Tuning a nanobody against the toxin CcdB

The target was CcdB from Devosia: MARYDVRSSADGYLYVEVQADILDQLNTRVVIPLMSLDVAPVPAGRLNPIIRVADVPLSLVTQYLAAVRASTLGPVVGSVAHEQDRISLALDMLLKGY

The starting nanobody was: QVQLQESGGGLVQAGGSLRLSCATSTHISDNVVMAWFRQAPGKEREFVAVLIPILDKTDYANSVKNRFTISRDNAKNTVYLQMNSLKPEDTAVYYCAAGNRIDDYREEERYDNWGQGTQVTVSS

Predicted starting complex, target first:
Amino acid sequence: MARYDVRSSADGYLYVEVQADILDQLNTRVVIPLMSLDVAPVPAGRLNPIIRVADVPLSLVTQYLAAVRASTLGPVVGSVAHEQDRISLALDMLLKGY
Amino acid sequence: QVQLQESGGGLVQAGGSLRLSCATSTHISDNVVMAWFRQAPGKEREFVAVLIPILDKTDYANSVKNRFTISRDNAKNTVYLQMNSLKPEDTAVYYCAAGNRIDDYREEERYDNWGQGTQVTVSS
């Protein structure tokens, strides 16, 4: 498991791991869903960057951040590590408001 | 391990149509990336089409765009390649492939399961 990995889920959604790699021994993971623009809430600035996955624009719905058991995550299907700065700013907006 | 078996190949006149089938040994979940590749004699295997259900996405090589359509029927555990307006350049062995990665899906290395191939021959 690595930070910024994209995981699939049996329910058909994509999730970004945002938990630090040093915490890989925990049996839980902190994830944020990537949602299609059809179903995502209206993007709110830095909170919800639009991230392209396989050339498909998806909203990072940062306010839906959740902890899940690692065993419930599907396989790694990709990575958004190249967007790490935008994801970090989104987390800052959620947690710090700036 | 999913087993893949292609069928539906054959000899067809230029301008004709064929539908290839890729039967899978198990249910095709939305997490599975399915693709078609082809290989003409003496050439490298090349990308033809991909279906990425979790993203509701299909994509095609430029050489087949608007002529070929990839689809699936989950009730039959089958992926299809509808090939219309066939040209002699489409003559190749067609392979079905499955993988989990949605990145770099045009690269054959992203696919861990392959069928044995079915021959398509388009005569002029």

The site lay mostly on the target's strands, where Leu14, Val53, Val56 and Val77 formed a hydrophobic surface. The nanobody's CDR1 loop met target Ser8 and Ser9, while CDR2 and CDR3 covered that surface and neighbouring Ala54. Numbering is sequential along each chain, not by an antibody scheme.

Each mutant was built on the baseline, the best design up to that point. All structures and binding effects here came from computation, not from measurement.

1. Aspartate 103, which grazed target Val77 and Gly78, and tyrosine 105, which rested on target Ala54, both became phenylalanine. Predicted affinity was lower, so the start remained the baseline. Phe103 lay against target Val53 and Gly78, and Phe105 still met Ala54. These contacts did not explain the loss.

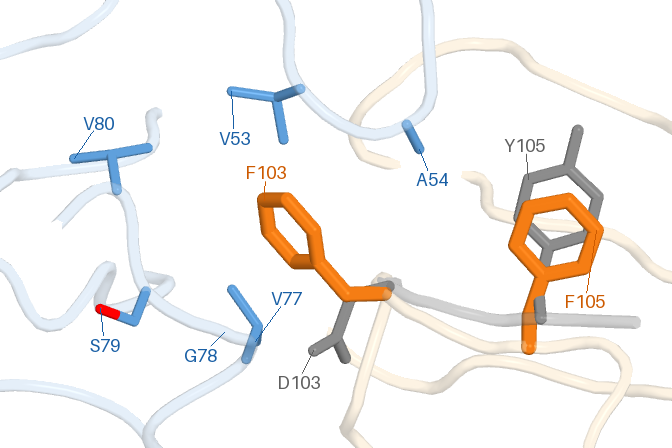
Aspartate 103 and tyrosine 105 to phenylalanine, with old side chains in gray, new ones in orange, and target residues including Val53, Ala54 and Gly78 in blue. Dashes in these pictures mark polar contacts in a single prediction; the description keeps to bonds found in a majority of the models.

2. This mutant swapped valine 32 to threonine and asparagine 100 to leucine. The valine had no lasting contact, and the asparagine only brushed target Pro75 and Val77. Predicted affinity rose, and both swaps were kept. Leu100 settled against Pro75, plausibly a better match for its nonpolar ring. Thr32 stayed off the target but may also have contributed.

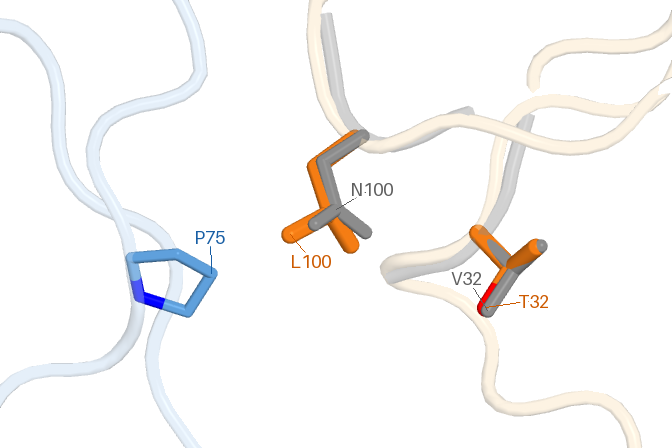
Asparagine 100 to leucine and valine 32 to threonine, with target Pro75.

3. Leucine 100, on target Pro75, went to tyrosine, and tyrosine 105, on target Ala54, went to lysine. The result was much lower predicted affinity. No reliable binding pose emerged, so the effects of the bulkier ring and the new charge could not be traced.

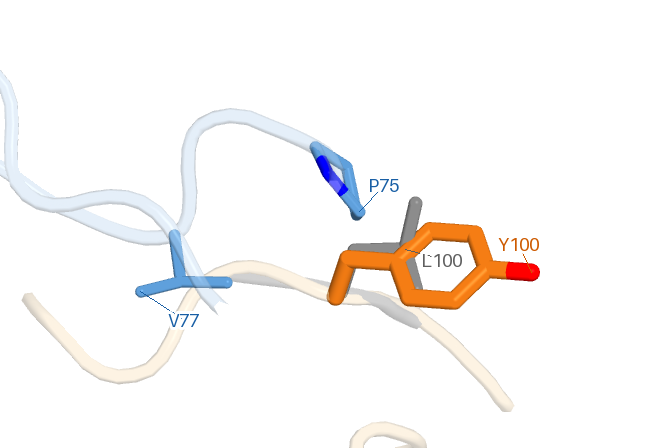
Leucine 100 to tyrosine, beside target Pro75 and Val77.

4. Next came aspartate 30 to serine and aspartate 56 to arginine. Neither aspartate touched the target consistently. With higher predicted affinity, this mutant became the baseline. Arg56 formed a salt bridge with target Asp38 and a hydrogen bond to target Ser36. Ser30 skimmed target Gly12, and binder Asn31 gained a hydrogen bond to target Ser8. Facing an acid with a positive charge probably helped, though neither swap was tested alone.

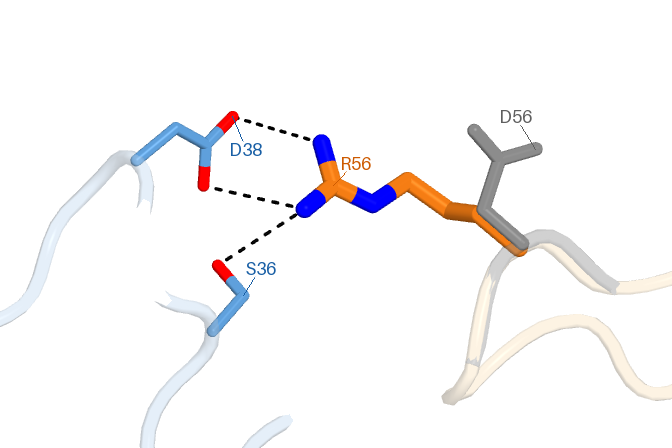
Aspartate 56 to arginine, with target Ser36 and Asp38.

5. Serine 30 to leucine was paired with lysine 57 to aspartate. The serine had skimmed target Gly12, while the lysine lay on target Val56 and hydrogen-bonded to the backbone of target Ala54. Predicted affinity fell sharply, and the nanobody could not be placed with confidence. Aspartate may have lacked lysine's reach or been repelled by nearby target Asp55.

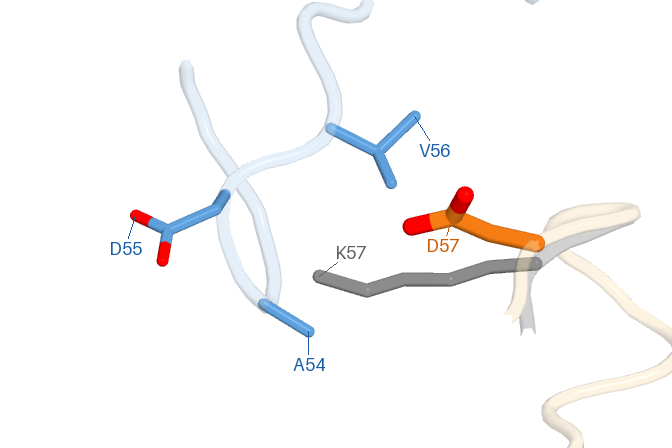
Lysine 57 to aspartate, near target Ala54, Asp55 and Val56.

6. Tyrosine replaced both isoleucine 54, which sat on target Gly12 and Leu14, and aspartate 103, at the edge of target Val77 and Gly78. Predicted affinity was far lower, with no dependable pose. A large, polar-tipped ring may have fitted poorly at 54, but either swap could have been responsible.

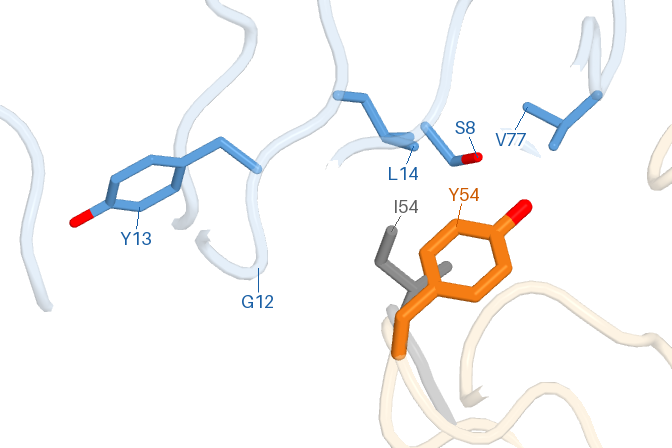
Isoleucine 54 to tyrosine, near target Gly12, Tyr13 and Leu14.

7. Asparagine 31, which touched and hydrogen-bonded to target Ser8, changed to aspartate, and leucine 100, on target Pro75, changed to tyrosine. A large drop in predicted affinity followed. Both positions kept their contacts, and Asp31 also reached Pro75, so the contacts left the drop unexplained. One possibility was the cost of shielding a new charge from water.

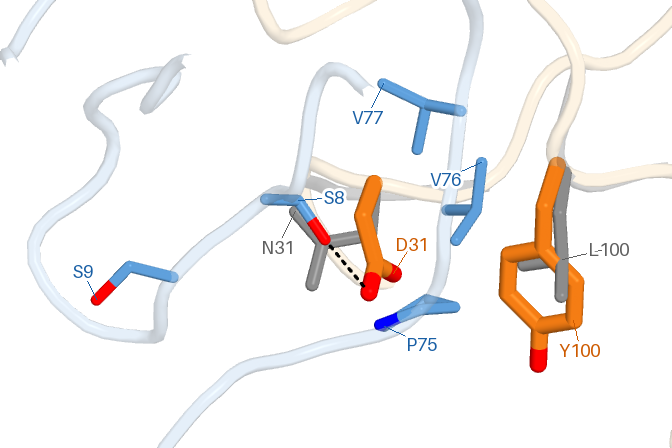
Asparagine 31 to aspartate and leucine 100 to tyrosine, with target Ser8 and Pro75.

8. The swaps were asparagine 31 to leucine and tyrosine 105 to isoleucine, at residues touching target Ser8 and Ala54 respectively. Predicted affinity came out lower. Leu31 still met Ser8, without the hydrogen bond, while Ile105 lost steady contact with the target. The shorter side chain perhaps could not reach Ala54, though the pairing left the cause open.

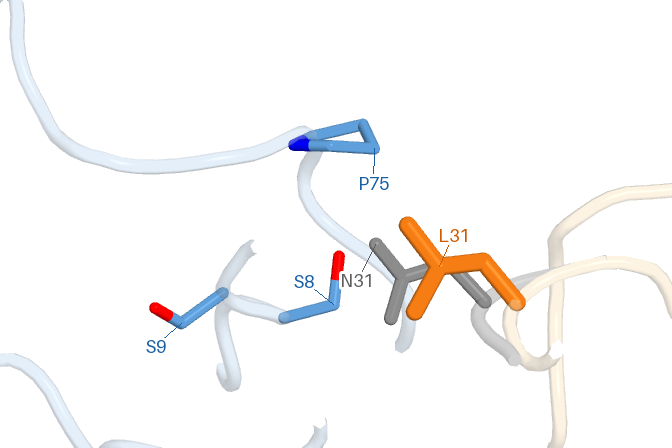
Asparagine 31 to leucine, beside target Ser8, Ser9 and Pro75.

9. Isoleucine 102 to leucine was a single swap. The isoleucine lay against target Val53 and Val77 and shared a backbone-to-backbone hydrogen bond with Val77. Predicted affinity was higher, and Leu102 joined the baseline. It preserved those interactions and added target Leu14. Leucine is the same size but branches farther from the backbone, which likely suited the shape of this hydrophobic patch.

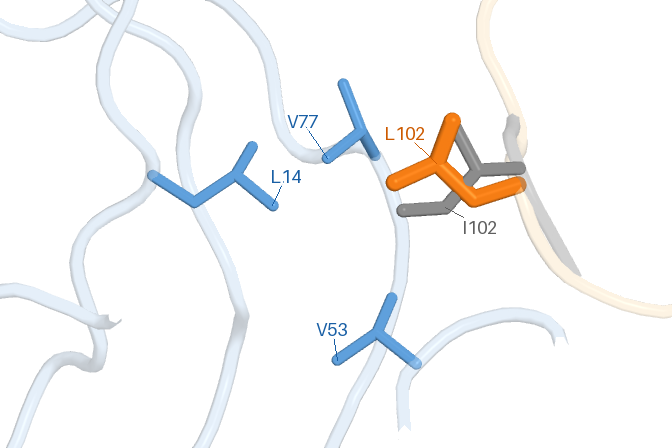
Isoleucine 102 to leucine, among target Leu14, Val53 and Val77.

10. Threonine 58 to isoleucine came with glutamate 108 to proline, both at positions without stable target contacts. Predicted affinity was about the same, and the baseline stood. Neither new residue engaged the target, which probably explained the indifference.

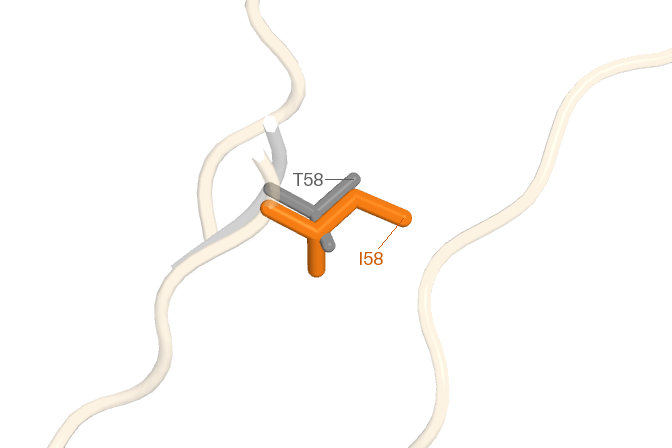
Threonine 58 to isoleucine, with no target residue close enough to draw.

11. Arginine 101, resting on target Val77, went to glycine, and leucine 102, against target Leu14, Val53 and Val77, went to phenylalanine. Predicted affinity dropped steeply, leaving no trustworthy pose. Glycine removed a contacting side chain and may have loosened the loop just as it had to accommodate a larger ring.

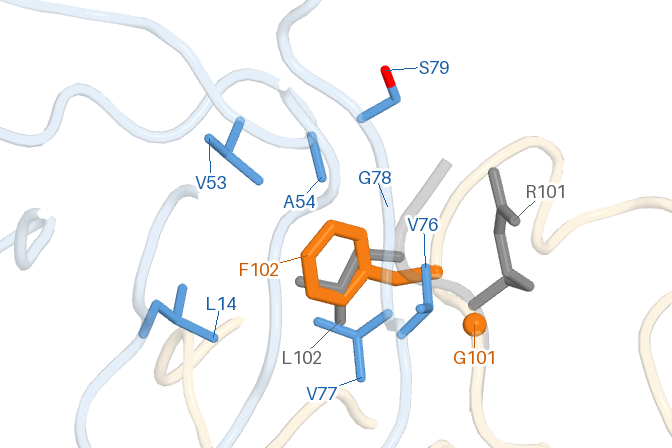
Arginine 101 to glycine and leucine 102 to phenylalanine, near target Leu14, Val53 and Val77.

12. This mutant combined asparagine 31 to aspartate with leucine 55 to isoleucine. The asparagine had bonded to target Ser8, and the leucine had covered target Val53 and Val56. Predicted affinity was much lower, and the pose was uncertain. Together with mutant 7, this suggested that a negative charge at 31 was unwelcome, although altered branching at 55 could also have hurt.

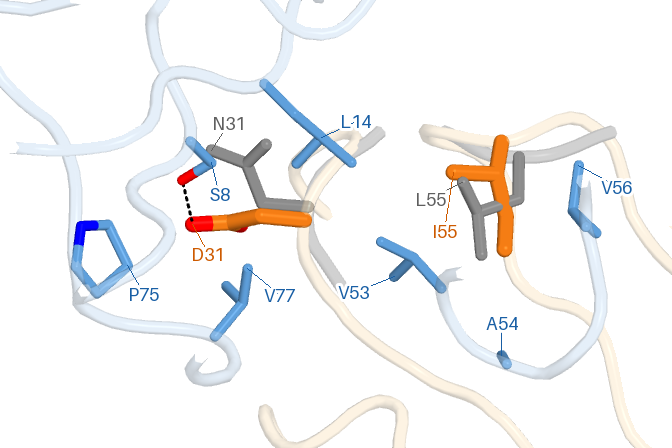
Leucine 55 to isoleucine and asparagine 31 to aspartate, with target Ser8, Val53 and Val56.

13. Asparagine 31, the partner of target Ser8, changed to phenylalanine, and threonine 58, off the interface, changed to isoleucine. Predicted affinity hardly moved, and neither swap was kept. Phe31 leaned on target Ser8 and Pro75, perhaps offsetting the lost hydrogen bond, while Ile58 found no steady partner.

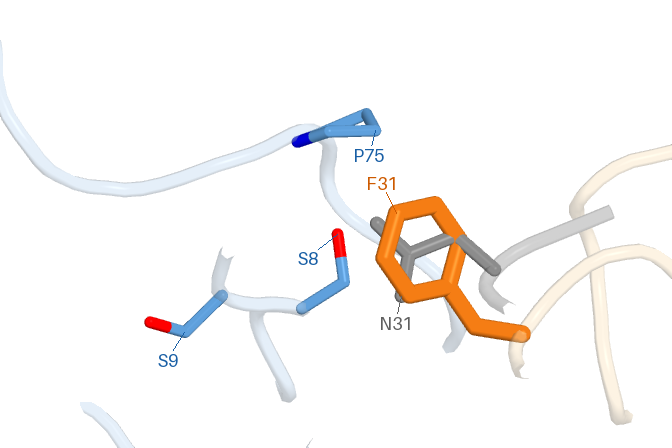
Asparagine 31 to phenylalanine, beside target Ser8, Ser9 and Pro75.

14. Leucine 102 to methionine accompanied aspartate 103 to proline. The leucine had contacted target Leu14, Val53 and Val77, and the aspartate had grazed target Val77 and Gly78. The pair gave far lower predicted affinity. Met102 kept Val53, Val77 and the backbone bond but lost Leu14, and binder Arg101 came off Val77. Proline's restricted backbone may have distorted the loop, or methionine may have fitted less snugly.

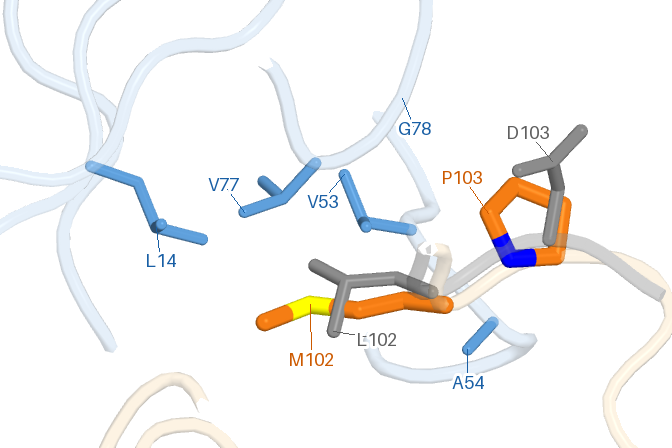
Leucine 102 to methionine and aspartate 103 to proline, with target Leu14, Val53, Val77 and Gly78.

15. Isoleucine 54, on target Gly12 and Leu14, went to phenylalanine, and leucine 102, on target Leu14, Val53 and Val77, went to tyrosine. Predicted affinity declined. Tyr102 lost Leu14 but added target Val6, Ala54 and Gly78, plus a hydrogen bond to the backbone of target Ser79. Phe54 traded Gly12 for Val77, and binder Leu55 left target Val56. The rings may have gained their contacts by disturbing a better fit.

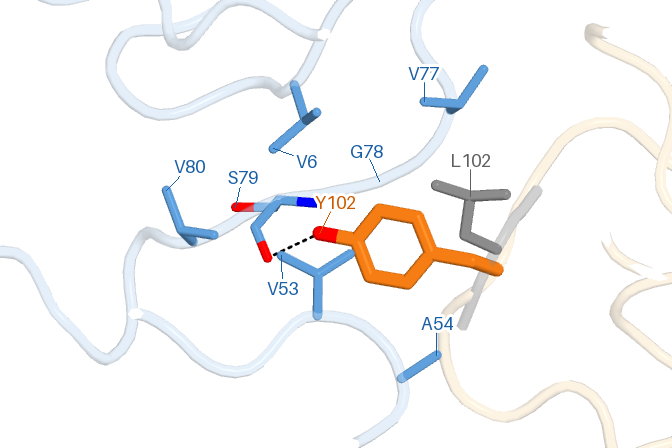
Leucine 102 to tyrosine, among target Val6, Val53, Val77 and Ser79.

16. Asparagine 31 to phenylalanine was tried alone, again replacing the residue bonded to target Ser8. Predicted affinity was essentially unchanged, and the baseline held. The ring spread across target Ser8, Ser9, Gly12, Tyr13 and Leu14, while binder Ile54 lost Gly12. The extra packing apparently just balanced what was given up.

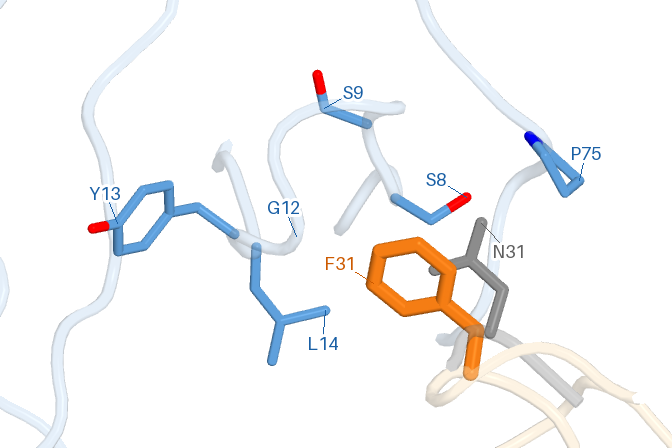
Asparagine 31 to phenylalanine, with target Ser8, Ser9, Gly12, Tyr13 and Leu14.

The best design was mutant 9: QVQLQESGGGLVQAGGSLRLSCATSTHISSNTVMAWFRQAPGKEREFVAVLIPILRKTDYANSVKNRFTISRDNAKNTVYLQMNSLKPEDTAVYYCAAGLRLDDYREEERYDNWGQGTQVTVSS

It carried aspartate 30 to serine, valine 32 to threonine, aspartate 56 to arginine, asparagine 100 to leucine and isoleucine 102 to leucine. Its predicted affinity was much higher than the starting design's, and its interface was modelled with moderate confidence.

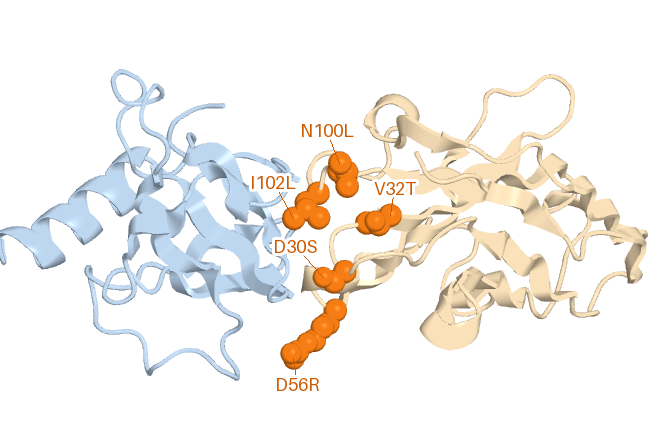
The final complex, with the target in pale blue, the binder in pale orange and side chains that differ from the start as orange spheres.

For this target, the predictions favored medium-sized aliphatic side chains over the hydrophobic surface. The clearest case was binder Leu102, which met target Leu14, Val53 and Val77 while bonding backbone to backbone with Val77. Around it, Ile54 covered target Gly12 and Leu14, Leu55 covered target Val53 and Val56, and Leu100 met target Pro75.

Longer side chains completed the favored interface: Arg56 paired with target Asp38, Lys57 bonded to the backbone of target Ala54, Arg101 lay on target Val77, and Tyr105 reached Ala54. At binder position 31, beside target Ser8, asparagine and phenylalanine served about equally well.

The predictions argued against aspartate at binder positions 31 or 57, aromatic rings at 54, 100, 102 or 103, glycine at 101, proline at 103 and replacing Tyr105. All of those swaps came paired with another, so each warning is tentative. A close fit appeared to matter more than extra contact.